The target is ASTRA-associated protein 1 from Ustilaginales.

Target sequence: MKPFWVLRHHASASVRCLHYDHGMLAVGDEQGQVSLVDLKTLRPRFSWKAHTDGLLTVIVLSSSRVLTHGRDNNLHVWTLPDLSDVDGTQDGQQAEPAPSLVKTIGVNALNFASCSYRDGLIAVPNALDAAYIDILDLDSGIRTHEAISRPDIVRSSGQRLPIAMSLHLLQQSVLAGYEDGWVRRWSLDGQLLWESRCHSESVMSTAICSTFGVSVGADDRIAKFDIKTGKTTIKETTAAGKATVAIAPNGQTCCVGGWDGSIRVYACEDLREIGRLEYHRNTVDALQFCPPVSLEGHSTDSDSDDSSNGHTGPPNRTRQTPSRLTLAAGGRDGKISLWNFY

Starting minibinder: GLEKYEIAQKYIEDLYQKFLKTDIDSPLLPGRAEMVEEASNQFLNSVKRDIEETDDEELKEKLRKIYDDFLEKFKPEEEVLKEALEEHQRRQ

All structures and binding effects here, however plausible, are computed rather than measured.

Q: What happens when the binder takes proline 27 to histidine, glutamate 38 to alanine and alanine 39 to valine together?

A: The candidate ranks far worse and is dropped. Originally, loop residue Pro27 rests on target Ala240, while in helix 2, Glu38 pairs with target Arg16 and Arg332 and Ala39 meets target Phe112. Losing the salt bridges may hurt, but the candidate cannot be reliably placed, and no mutation can be singled out.

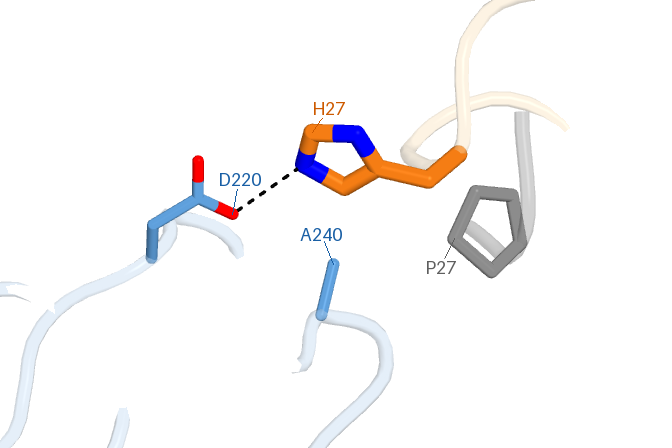
Proline 27 to histidine, with the old side chain gray, the new one orange, and target Asp220 and Ala240 blue. Throughout, dashed lines are the polar contacts of just the one model drawn; a bond that most other predictions lack is treated as absent in the text.

Q: How does lysine 10 to glutamate fare in helix 1?

A: It is predicted to boost binding and gives us a new working design. Both side chains lie against target Arg160, which probably prefers a negative neighbor to a positive one.

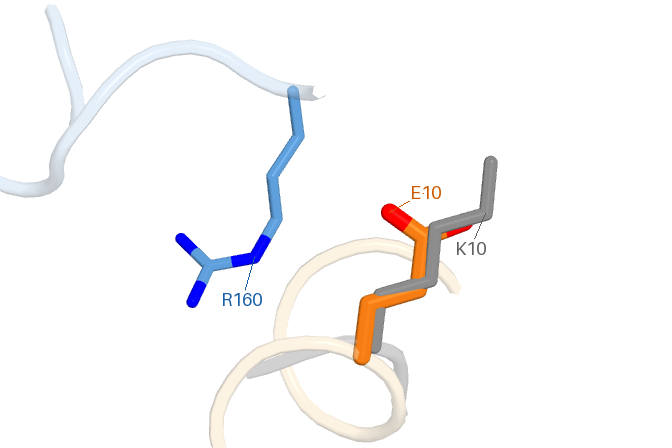
Lysine 10 to glutamate beside target Arg160.

Q: What about glutamate 38 to arginine?

A: This ranks far worse, so Glu38 stays. Its salt bridges to target Arg16, Arg71 and Arg332 give way to a positive charge near Arg16, and binder Glu34 ends up near target Asp285. Attraction has apparently become repulsion.

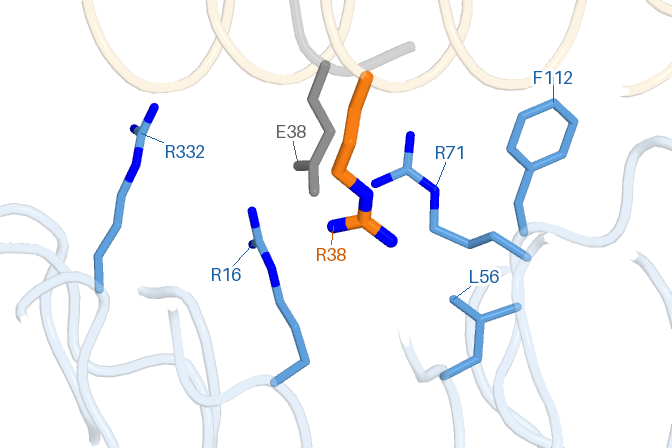
Glutamate 38 to arginine among target Arg16, Arg71 and Arg332.

Q: What does alanine 39 to glycine do?

A: The candidate ranks better and becomes the working design. Alanine rested on target Phe112, whereas glycine only grazes it and Leu110. The binder shifts, and its Tyr11 leaves Phe112 for target Leu110 and a hydrogen bond to Asp129. That repositioning may help, though other contacts are lost.

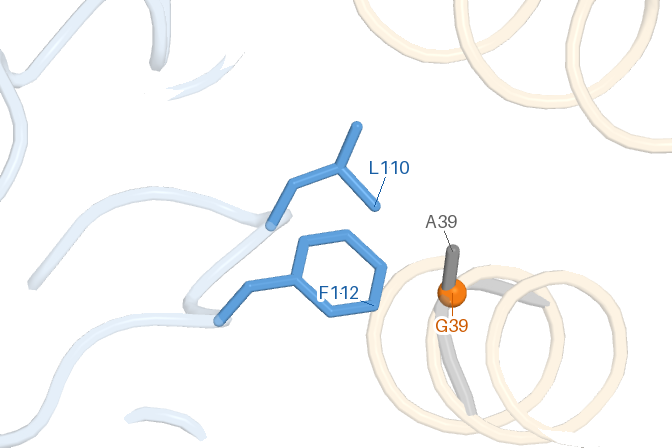
Alanine 39 to glycine near target Leu110 and Phe112, with the old binder overlaid on the new pose.

Q: And glutamate 3 to phenylalanine, early in helix 1?

A: It is predicted to diminish binding and is set aside. Glutamate hardly reached target Leu128, while the ring lies against both Leu128 and Asp129. The binder moves, however, and its Tyr11 loses target Leu110 and Asp129. A local gain can come with losses elsewhere.

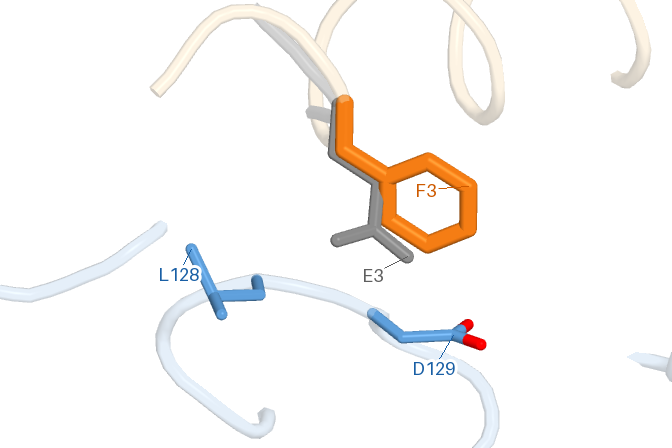
Glutamate 3 to phenylalanine by target Leu128 and Asp129, with the old binder overlaid on the new pose.

Q: What follows from arginine 49 to phenylalanine, in helix 2?

A: The candidate ranks worse, and Arg49 remains. Arginine hydrogen-bonds to target Asn74 and the backbone of Asn73. Phenylalanine cannot, and merely brushes Asn74, suggesting that this patch needs a polar partner.

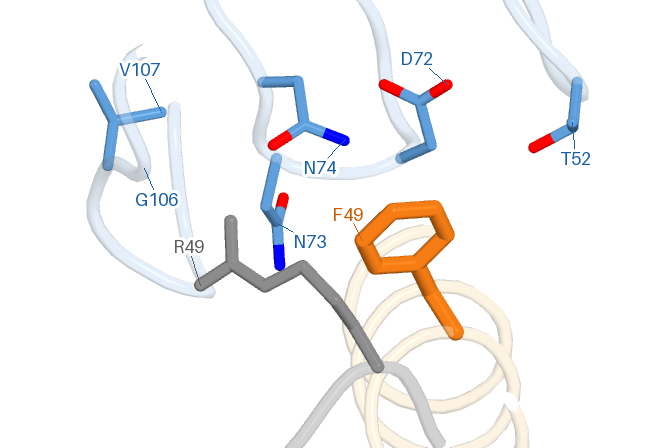
Arginine 49 to phenylalanine near target Asp72, Asn73 and Asn74.

Q: Where does glycine 39 to aspartate land?

A: It ranks about level, so we keep glycine. Aspartate touches target Phe112, the binder shifts, and its Tyr11 again loses target Leu110 and Asp129. Since that carries no net cost here, those contacts alone cannot explain the earlier results.

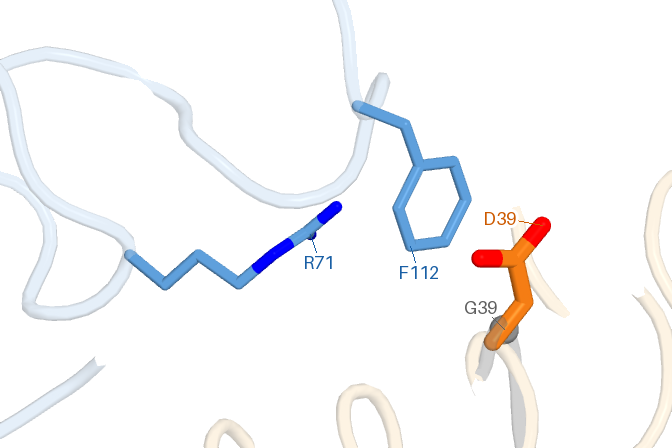
Glycine 39 to aspartate near target Arg71 and Phe112, with the old binder overlaid on the new pose.

Q: What if we combine isoleucine 12 to valine, aspartate 14 to isoleucine and arginine 32 to tyrosine?

A: Predicted binding is sharply diminished, and none is kept. In helix 1, Ile12 touched target Leu110 and Asp14 paired with target Arg160; in helix 2, Arg32 paired with target Glu201. Removing those charges is a plausible cause, but with no trustworthy pose and simultaneous mutations, we cannot divide the blame.

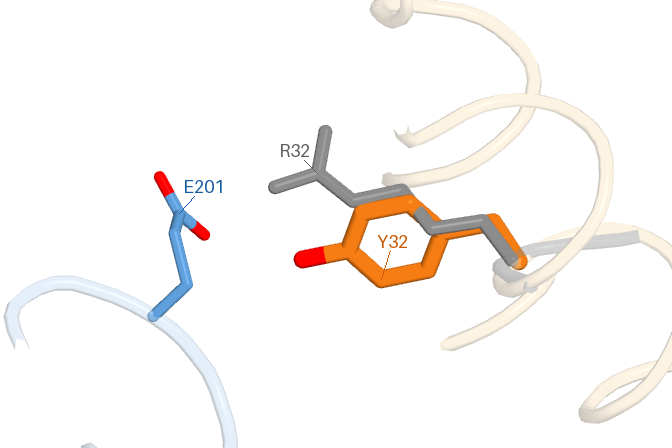
Arginine 32 to tyrosine near target Glu201, with the candidate overlaid on the earlier pose.

Q: How about glycine 31 to phenylalanine, in helix 2?

A: This ranks better and enters the working design. Glycine scarcely reached target Trp259, while the ring settles against Trp259, Met204, Ala218 and Ser202. Covering this largely nonpolar surface probably supplies the gain.

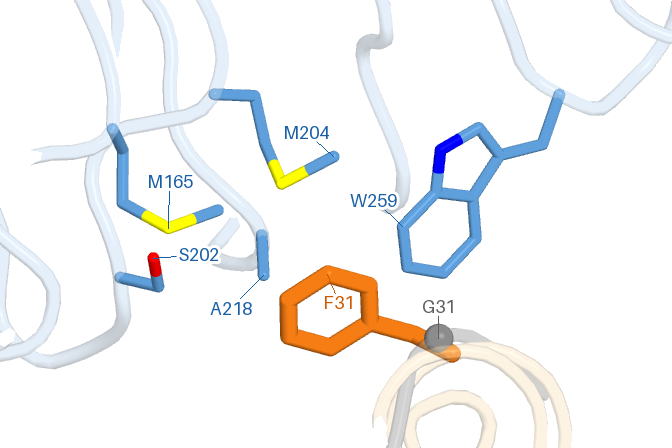
Glycine 31 to phenylalanine among target Ser202, Met204, Ala218 and Trp259.

Q: What comes of tyrosine 11 to histidine, in helix 1?

A: The ranking is essentially unchanged, and the candidate is not adopted. The smaller ring retains target Leu110, Ile163 and the hydrogen bond to Asp129, but loses Arg160 and the Leu161 backbone. Binder Glu10 gains a salt bridge to target Arg160 while helix 2 loses hydrogen bonds, so the effects may cancel.

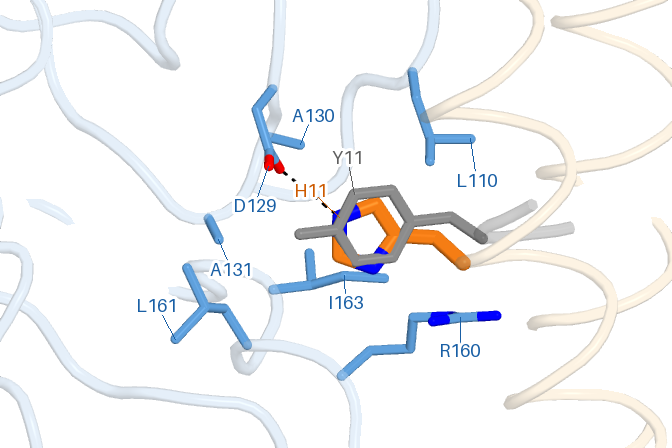
Tyrosine 11 to histidine among target Leu110, Asp129, Arg160 and Ile163.

Q: And tyrosine 11 to histidine together with leucine 15 to phenylalanine and phenylalanine 43 to leucine?

A: The combination is predicted to boost binding, and all three carry forward. His11 now hydrogen-bonds to target Asp129 and Arg160. In helix 1, Leu15 touched only target Phe112, while Phe15 also reaches Ile163 and Glu179. In helix 2, Phe43 skimmed target Ala109, and Leu43 makes no lasting contact. Histidine alone was neutral, so the gain seems to need at least one of its companions.

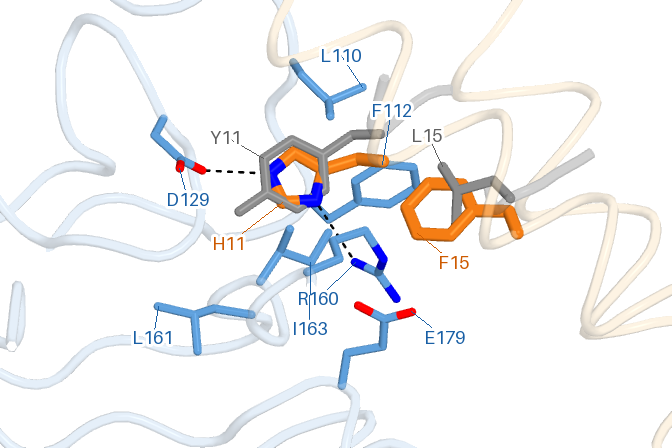
Tyrosine 11 to histidine and leucine 15 to phenylalanine near target Phe112, Asp129, Arg160 and Ile163.

Q: What is the effect of glutamate 10 to tyrosine?

A: Predicted binding holds steady, and Glu10 stays. Glutamate by now only brushes target Arg160. Tyrosine lies against it and hydrogen-bonds to the backbones of target Gly158 and Arg160. The contacts do not explain why this earns nothing.

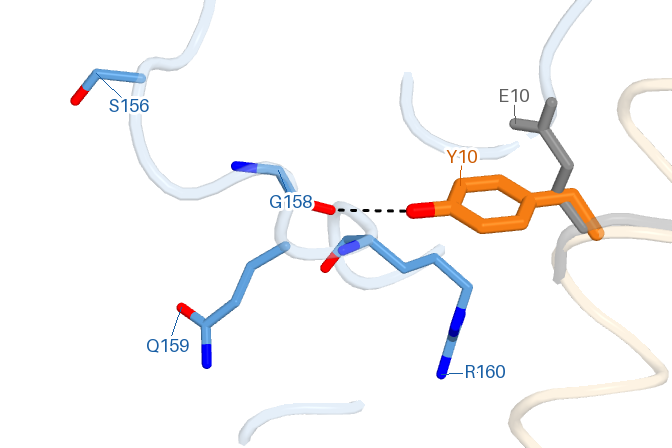
Glutamate 10 to tyrosine beside target Gly158 and Arg160.

Q: How does glycine 39 to tyrosine compare?

A: It ranks about the same and is left behind. Tyrosine presses on target Leu110 and Phe112, which glycine only grazed, and hydrogen-bonds to the Leu110 backbone. Meanwhile binder His11 loses Leu110 and binder Phe15 loses Phe112, perhaps an even trade. Evidently this position need not be small.

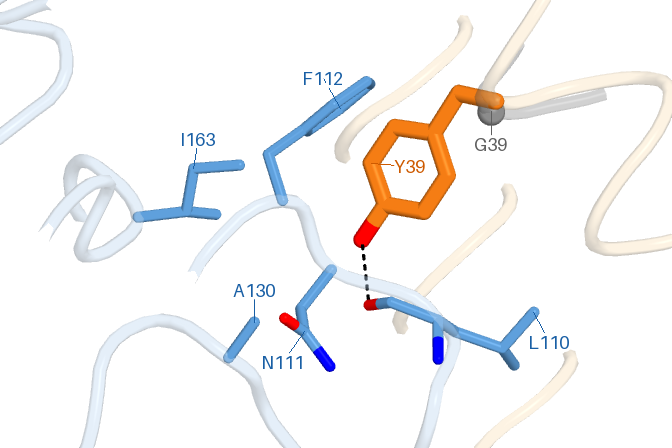
Glycine 39 to tyrosine near target Leu110, Asn111 and Phe112.

Q: What happens with phenylalanine 15 to glycine?

A: The candidate ranks worse, so Phe15 stays. Glycine gives up target Phe112, Ile163 and Glu179, and binder His11 loses its hydrogen bond to target Arg160. The ring's packing likely matters, though glycine may also loosen the helix.

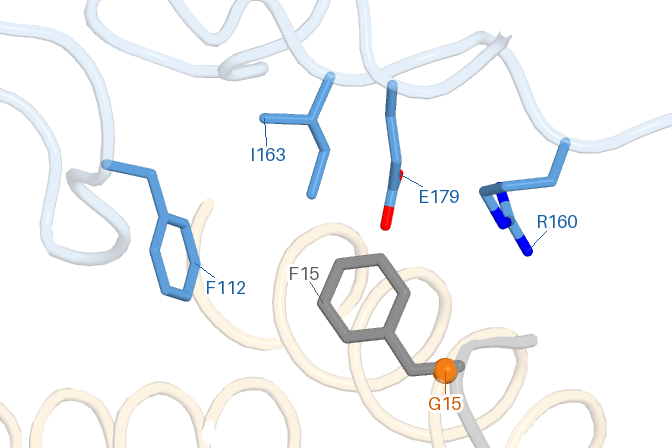
Phenylalanine 15 to glycine among target Phe112, Arg160, Ile163 and Glu179.

The best design carries Glu10, His11, Phe15, Phe31, Gly39 and Leu43. It ranks far better than the start, with a confidently modelled interface.

Final sequence: GLEKYEIAQEHIEDFYQKFLKTDIDSPLLPFRAEMVEEGSNQLLNSVKRDIEETDDEELKEKLRKIYDDFLEKFKPEEEVLKEALEEHQRRQ

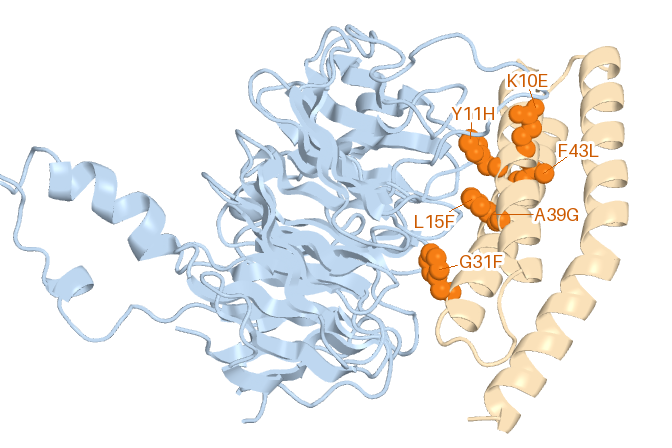
The final complex, with the target pale blue, the binder pale orange and the changed side chains as orange spheres.

For this target, the predictions favor two helices with nonpolar packing flanked by complementary charges. Phenylalanine suits binder position 15, against target Phe112 and Ile163, and position 31, against target Met204 and Trp259. Position 11 accepts histidine or tyrosine, rings that can hydrogen-bond to target Asp129.

They also favor glutamate at 38 facing target Arg71, glutamate at 10 near target Arg160, and arginine at 49 beside target Asp53 and Asp72. Binder Asp14, Arg32 and Glu34 pair with target Arg160, Glu201 and Arg332 respectively, though none is tested alone. Position 39 tolerates glycine, aspartate or tyrosine, and position 10 also tolerates tyrosine. The predictions argue against a positive charge at 38, phenylalanine at 3 or 49, and stripping the side chain from 15.